# Side-chain substitutions in a minibinder against a Pseudomonadaceae amidase

The target is an amidase from Pseudomonadaceae, possibly a single domain of it, with the sequence: MKLFRRILLVLLVVLLGWGWHERENLWAFPDIISAYTAKEYCSCRYVMNNDAEYCRGYVKQWLPSELTDDSTQKLVSASGMGRSNSAQWQGERQGCRLKP

The starting design is a minibinder of 83 residues: SEEELEEELEEELEFLRKFLKNANKASPKIAFKALKRAVRIVKKYGKLAKDYYYLLDIVASKALKKGSIKMFFKYYELIKLMQ

Modelled complex:
Amino acid sequence: MKLFRRILLVLLVVLLGWGWHERENLWAFPDIISAYTAKEYCSCRYVMNNDAEYCRGYVKQWLPSELTDDSTQKLVSASGMGRSNSAQWQGERQGCRLKP
Amino acid sequence: SEEELEEELEEELEFLRKFLKNANKASPKIAFKALKRAVRIVKKYGKLAKDYYYLLDIVASKALKKGSIKMFFKYYELIKLMQ
């Protein structure tokens, strides 16, 4: 019984150490979802010229997020998990660029 | 030697154009290689690559459809570089 608990404690310490080591990647993950949503929708609509219904189905989402498409500015915004990102069509050659 | 850099860029882009022609049949390894190549192009050629970002958008979307965690993080790296 002592050996089993010691193995579990070592695994927990290893997992916590790994989590601390990878914390920047873990912190970025919520941002990736909204960045992906905005960028892929913008590319689908304005680079590949698909209609809105197709592009909404095309964009795979890991968590529910709000998606806004301003077709006048060709600006797509997405938010979720406390993060918000926008992508805008910049021209025929530049395509869609994620806003800073 | 800007003309030489543009010629090198066109050669790099040719790999990506070939990937796009066969994207539906591409393996996940080939798709990840294409995405890594796109990142390298943005890093190496800077503003010369900006006129080809539309192509990199298409490459990124086609590669991401092959679906893996590392693909997802590489995609994020690319779109942050292209801001």

The site has a helical part and a stretch of strand and loop. The target's helices present the nonpolar and aromatic side chains of Ile32, Ala35, Tyr36, Val47, Met48, Tyr58 and Trp62, together with the charges of Asp31, Lys39 and Glu40. The target's segment from Glu92 to Pro100 offers backbone hydrogen-bonding groups and the side chains of Arg93, Gln94, Arg97 and Leu98. The binder meets this surface with its third and fourth helices and their adjoining loops.

All structures here are computed rather than measured, so every effect on binding is a prediction. Each mutant carries substitutions in the binder and is compared with its parent, the best design up to that point.

## Helix 4 against the target's Asp31 and Glu40

The first mutant combines Tyr75Asn, Tyr76Phe and Ile79Glu. In the parent, Tyr75 lies against the target's Tyr36 and hydrogen-bonds to its Glu40, while Tyr76 hydrogen-bonds to the target's Asp31 and covers its Ile32 and Ala35. Ile79 rests on the target's Ala35, Lys39 and Leu98. The combination is a loss for predicted binding, and the parent is kept.

Asn75 finds no lasting contact, Phe76 retains only the target's Ile32, and Glu79 loses the target's Ala35 while forming a salt bridge with its Lys39. The new charge pair apparently cannot repay the lost packing and hydrogen bonds, although no single substitution can be blamed.

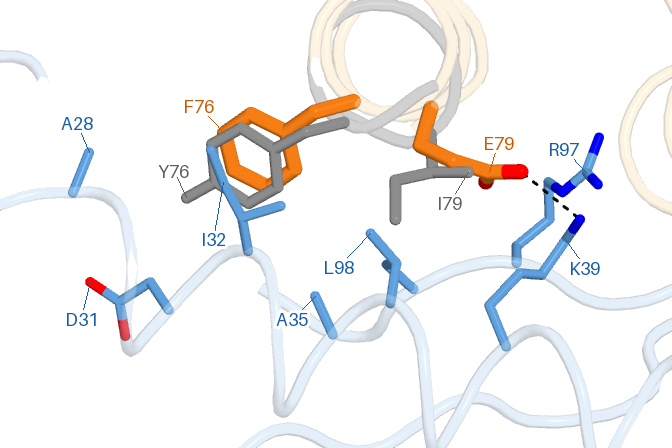
Ile79Glu and Tyr76Phe are shown with old side chains in gray, new ones in orange, and target residues, including Asp31, Ile32, Ala35, Lys39 and Leu98, in blue. Dashes in these pictures mark polar contacts in a single prediction; the text counts only contacts that most of the models share.

Tyr76Ile places a branched aliphatic side chain where the tyrosine meets the target's Asp31, Ile32 and Ala35. The prediction marks this mutant as probably a worse binder, and it is set aside. Of those three partners, only Ile32 remains, and the binder's Gln83 also loses its hydrogen bond to the backbone of target Lys99. Isoleucine is shorter and has no hydroxyl, which likely explains the decline.

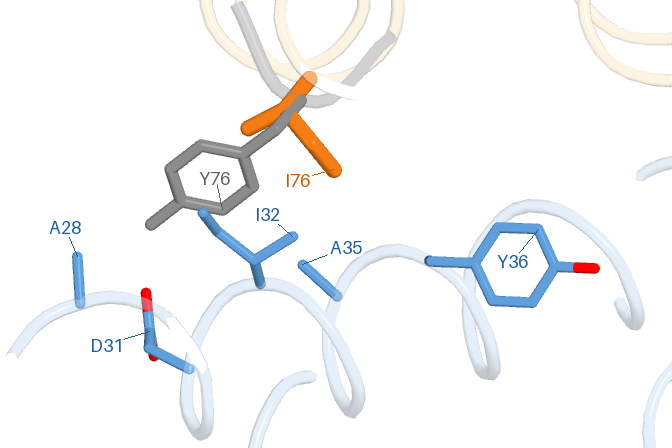
Tyr76Ile is shown with the target's Ala28, Asp31, Ile32, Ala35 and Tyr36.

## Hydrophobic contacts along helices 3 and 4

Ile58Val removes one carbon from a helix 3 side chain that sits against the target's Val47 and Met48. Predicted affinity after the substitution stands about level with that of the parent, which is retained. Valine only grazes these two residues, while contacts appear between binder Tyr54 and target Glu92 and between binder Phe73 and target Asn25. Either tight packing here matters little or the new contacts compensate.

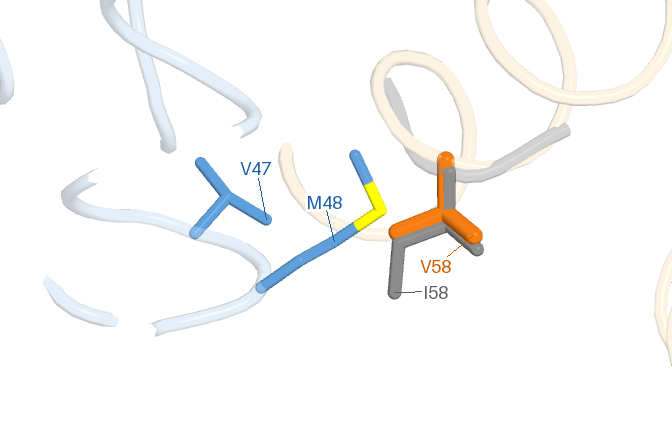
Ile58Val is shown beside the target's Val47 and Met48.

Phe72Gln exchanges a helix 4 ring, which lies on the target's Ile32 and Tyr36, for a polar amide. If this substitution is made, the mutant is expected roughly to match the parent as a binder, so it is not carried forward. Gln72 leaves the target's Ile32 but stays against its Tyr36, to which it adds a hydrogen bond from its own backbone. An aromatic ring thus seems dispensable here.

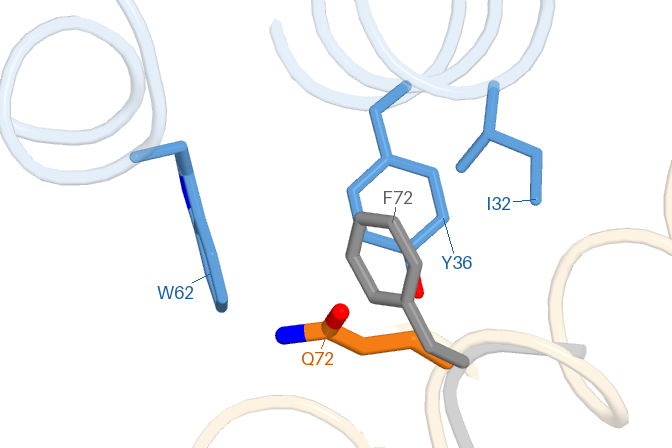
Phe72Gln is shown with the target's Ile32, Tyr36 and Trp62.

The next mutant joins Tyr53Phe, Lys65Glu and Phe72Trp. Tyr53 shares a backbone hydrogen bond with the target's Arg93 and leans on its Gln94 and Arg97. Lys65 contacts the target's Tyr58, and Phe72 its Ile32 and Tyr36. The computed verdict is that the set is inconsequential for binding, and the parent stays.

Phe53 preserves the tyrosine's contacts, Glu65 adds a hydrogen bond to the target's Tyr58, and Trp72 extends to the target's Trp62 and Leu63. The contacts do not explain why these additions bring no net benefit.

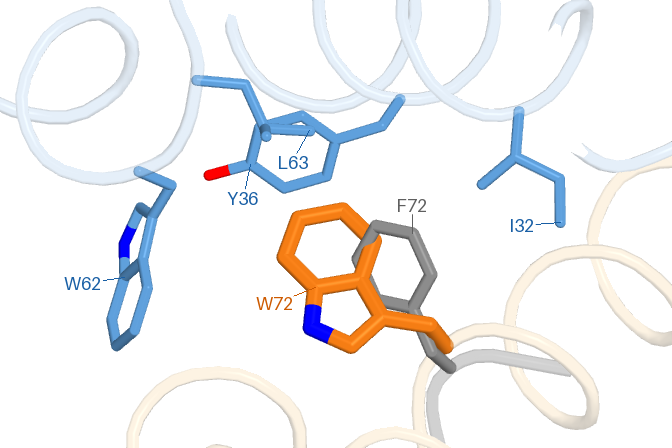
Phe72Trp is shown among the target's Ile32, Tyr36, Trp62 and Leu63.

## The rim near the target's Arg93 and Arg97

Ala23Ser, Tyr52Phe and Met82Gln are made together. Ala23, in helix 1, has no persistent target contact, and the loop residue Tyr52 only brushes the target's Arg93. Met82, at the end of helix 4, hydrogen-bonds through its backbone to the target's Arg97. The combination is a gain for predicted binding and becomes the parent.

Ser23 and Phe52 are as little engaged as their predecessors, and Gln82 now lies against the target's Arg97 in place of the backbone bond. Binder Gln83 also loses its bond to that arginine, and binder Phe72 leaves target Ile32. Glutamine may suit this polar rim better than methionine, but the contacts offer no clear explanation, and the credit cannot be divided among the three.

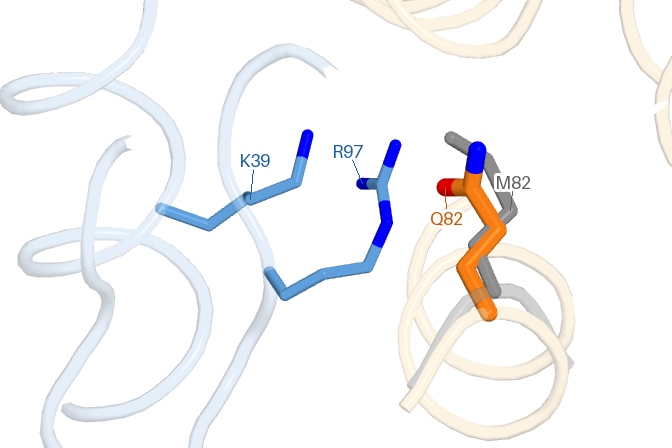
Met82Gln is shown with the target's Lys39 and Arg97.

Asp51Asn neutralizes a loop residue that, in this parent, rests on the target's Arg93, forms a salt bridge with it and hydrogen-bonds to the target's Gln94. By prediction this is probably a neutral change, and it is not adopted. Asn51 gives up the salt bridge but keeps the packing and the hydrogen bond, suggesting that the charge itself contributes little.

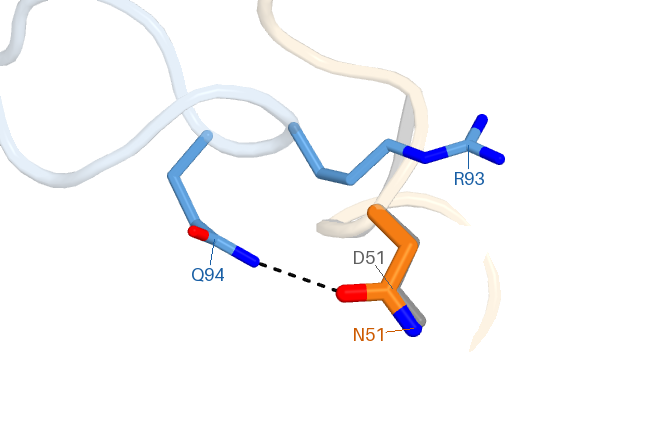
Asp51Asn is shown beside the target's Arg93 and Gln94.

## The loops flanking helix 3 and the adjacent helical faces

Lys66Phe alters the loop after helix 3, where the lysine has no stable contact with the target. Predicted affinity after this substitution stands above that of the parent, and the mutant takes its place. Phe66 makes no stable contact either. Nearby, the backbone of binder Ser61 gains a hydrogen bond to target Tyr58 as binder Lys65 leaves that ring, and farther away the backbone of binder Gln82 bonds to target Arg97. The effect may be indirect, perhaps through the conformation of the loop.

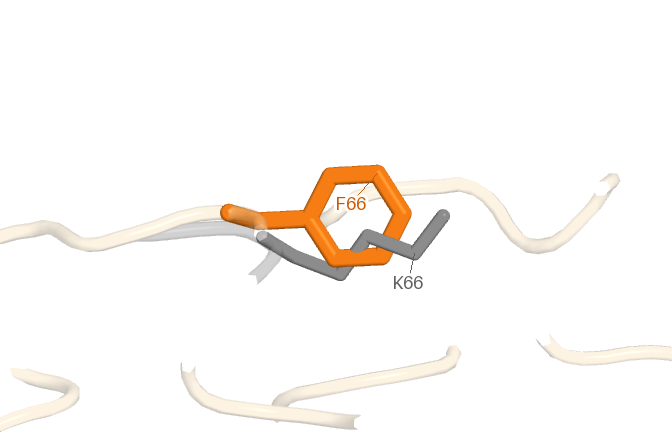
Lys66Phe is shown with no target residue near enough to be drawn.

Phe52Tyr, Lys62Ile and Tyr76Phe form the next mutant. Phe52 and Lys62 lightly touch the target's Arg93 and Met48, respectively. Tyr76 sits among the target's Ala28, Asp31, Ile32 and Ala35 and hydrogen-bonds to the aspartate. If these substitutions are made, the parent is expected to remain the better binder by a wide margin, so they are dropped. The mutant cannot be placed reliably on the target, leaving no contacts to interpret. Loss of the Tyr76 hydroxyl is a plausible cause, though this mutant does not isolate it.

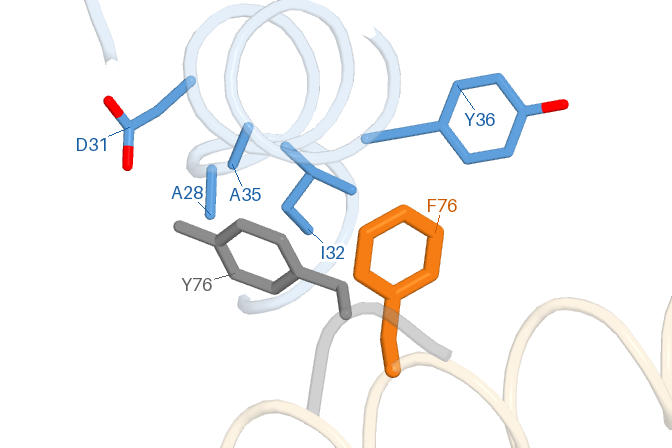
Tyr76Phe is shown with the target's Ala28, Asp31, Ile32, Ala35 and Tyr36.

Asp51Leu puts a nonpolar side chain of similar shape where the aspartate hydrogen-bonds to the target's Gln94. The computed verdict on binding is strongly detrimental, and Asp51 stays. No trustworthy bound arrangement emerges. Since asparagine is tolerated, the likely requirement is a polar group able to hydrogen-bond, which leucine lacks, although an effect on the loop's shape is also possible.

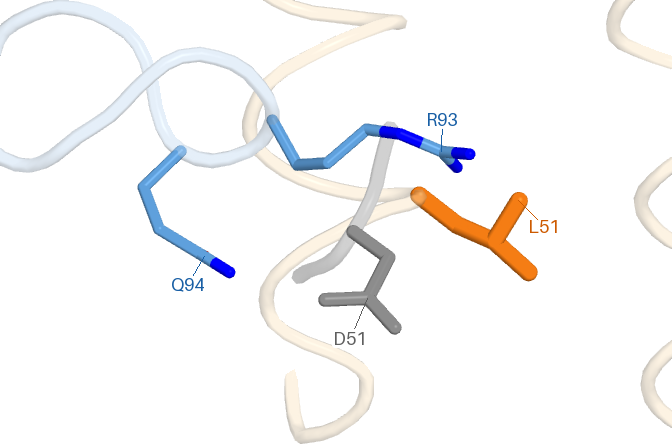
Asp51Leu, laid onto the parent's pose, is shown with the target's Arg93 and Gln94.

Asp51Asn is now made in the parent carrying Phe66, where the aspartate's only steady contact is its hydrogen bond to the target's Gln94. The substitution is predicted to be essentially binding-neutral, and the parent is unchanged. Asn51 keeps that bond and also settles against the target's Arg93, supporting the inference that polarity matters more here than charge.

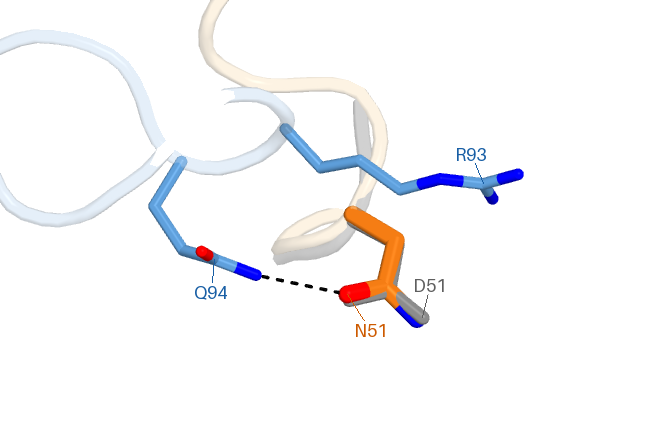
Asp51Asn is shown next to the target's Arg93 and Gln94.

## The surfaces around the target's Ile32 and Trp62

Phe73Leu shrinks a helix 4 side chain that contacts the target's Asn25, Phe29 and Ile32. Modelling marks it as probably a neutral change, and phenylalanine is retained. Leu73 only skims the target's Asn25 and Ile32, so close packing at this edge appears to add little.

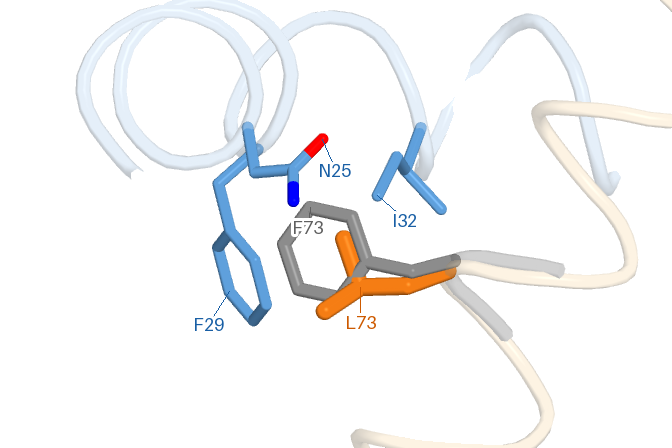
Phe73Leu is shown with the target's Asn25, Phe29 and Ile32.

Lys65Pro changes the end of helix 3, where the lysine now makes only glancing contact with the target's Trp62. Predicted affinity after the substitution stands far below that of the parent, which is kept. Pro65 has no lasting target contact, although binder Asp51 regains its packing and salt bridge with target Arg93. So faint a lost contact hardly explains the result. Proline lacks an amide hydrogen and restricts the backbone, and it may distort the end of the helix.

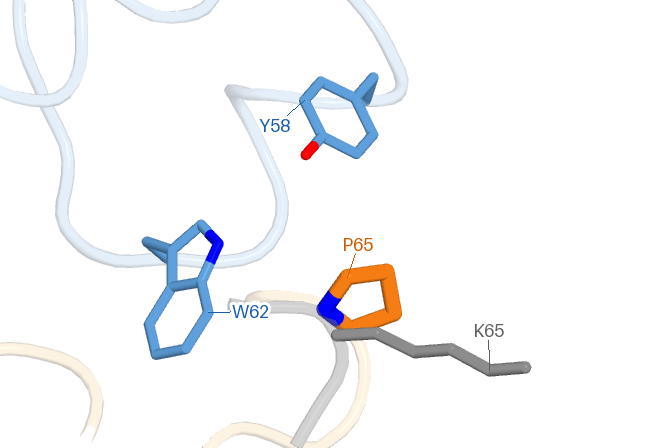
Lys65Pro is shown with the target's Tyr58 and Trp62.

Lys65Arg replaces the same lysine, at the fringe of the target's Trp62, with another positively charged residue. If this substitution is made, the parent is expected to be outperformed as a binder, and the mutant therefore succeeds it. Arg65 touches the tryptophan just as lightly, so the contacts do not account for the gain. Arginine's somewhat greater helix propensity is one possible reason.

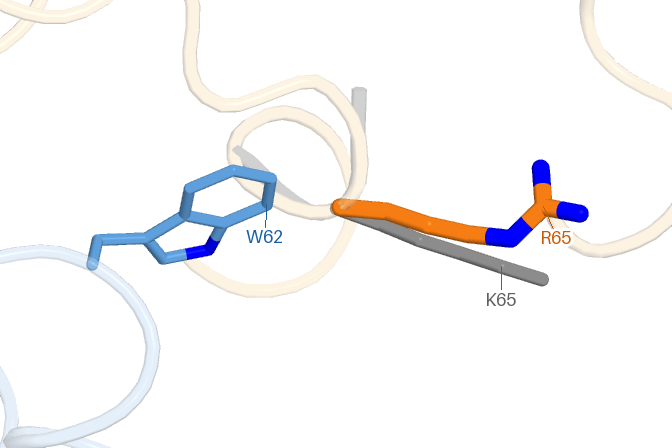
Lys65Arg is shown beside the target's Trp62.

Phe73Tyr adds a hydroxyl to a ring that, in this parent, lies on the target's Asn25 and Ile32. The computed verdict is that it is inconsequential for binding, and it is not retained. Tyr73 keeps both contacts, reaches the target's Phe29 and hydrogen-bonds to the backbone of its Asn25. A bond at this edge may merely replace one with water, consistent with the position's tolerance of leucine.

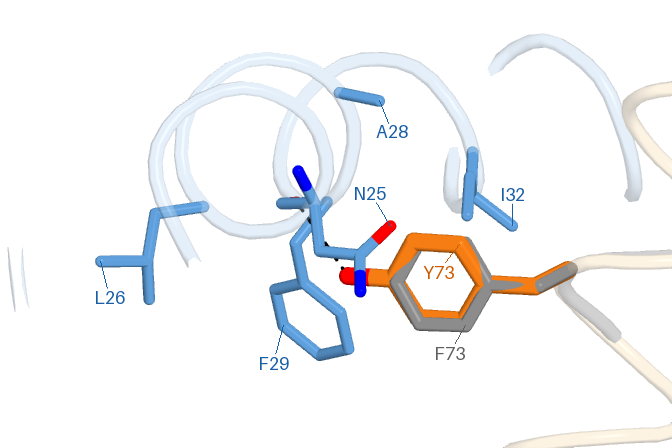
Phe73Tyr is shown with the target's Asn25, Leu26, Ala28, Phe29 and Ile32.

Tyr76Phe, made alone, removes the hydroxyl from a residue that hydrogen-bonds to the target's Asp31 and lies against its Asp31, Ile32 and Ala35. The substitution is a large loss for predicted binding, and the tyrosine stays. Phe76 holds only the target's Ile32. The binder's Leu64, Phe72 and Phe73 also lose interactions with the target's Trp62, Leu63 and Asn25, respectively, while binder Tyr54 gains contact with target Glu92. The hydroxyl likely anchors the ring and helps to seat the surrounding interface.

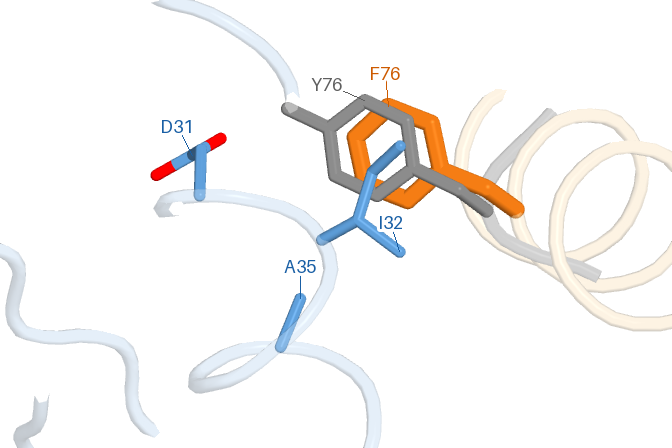
Tyr76Phe is shown with the target's Asp31, Ile32 and Ala35.

## The interface as a whole

The best design carries Ala23Ser, Tyr52Phe, Lys65Arg, Lys66Phe and Met82Gln. It is predicted to bind far better than the starting design, and its interface is modelled with confidence.

Its sequence is: SEEELEEELEEELEFLRKFLKNSNKASPKIAFKALKRAVRIVKKYGKLAKDFYYLLDIVASKALRFGSIKMFFKYYELIKLQQ

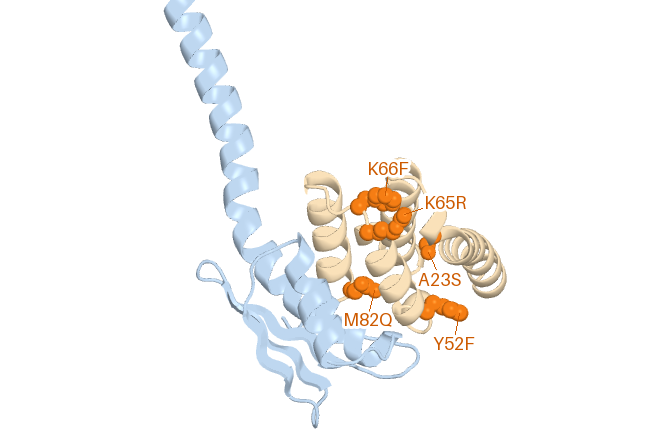
The final complex is shown with the target in pale blue, the binder in pale orange, and side chains that differ from the starting design as orange spheres.

The predictions most clearly favor two hydrogen-bonding side chains on the binder: a tyrosine at position 76 that reaches the target's Asp31, and an aspartate or asparagine at position 51 for the target's Gln94. They also favor keeping Tyr75 against the target's Tyr36 and Glu40, and Ile79 against its Ala35, Lys39 and Leu98, although these two are changed only in combination with Tyr76Phe.

Helix 3 supplies much of the remaining modelled interface, through contacts whose importance is not tested separately. The backbones of Tyr53 and Tyr54 bond to that of the target's Arg93, and Asp57 pairs with the target's Lys39 and Arg97. Ser61 hydrogen-bonds to the target's Glu40, and Leu64 covers the target's Tyr36.

At the binder's periphery, the predictions favor arginine at 65, phenylalanine at 66, and Ser23, Phe52 and Gln82 as a group, even though most of these scarcely meet the target. Positions 58, 72 and 73 accept the alternatives tried, and extra contacts at the latter two bring no predicted benefit. The changes to avoid, on these predictions, are proline at the end of helix 3, a nonpolar residue such as leucine at 51, and loss of the tyrosine hydroxyl at 76.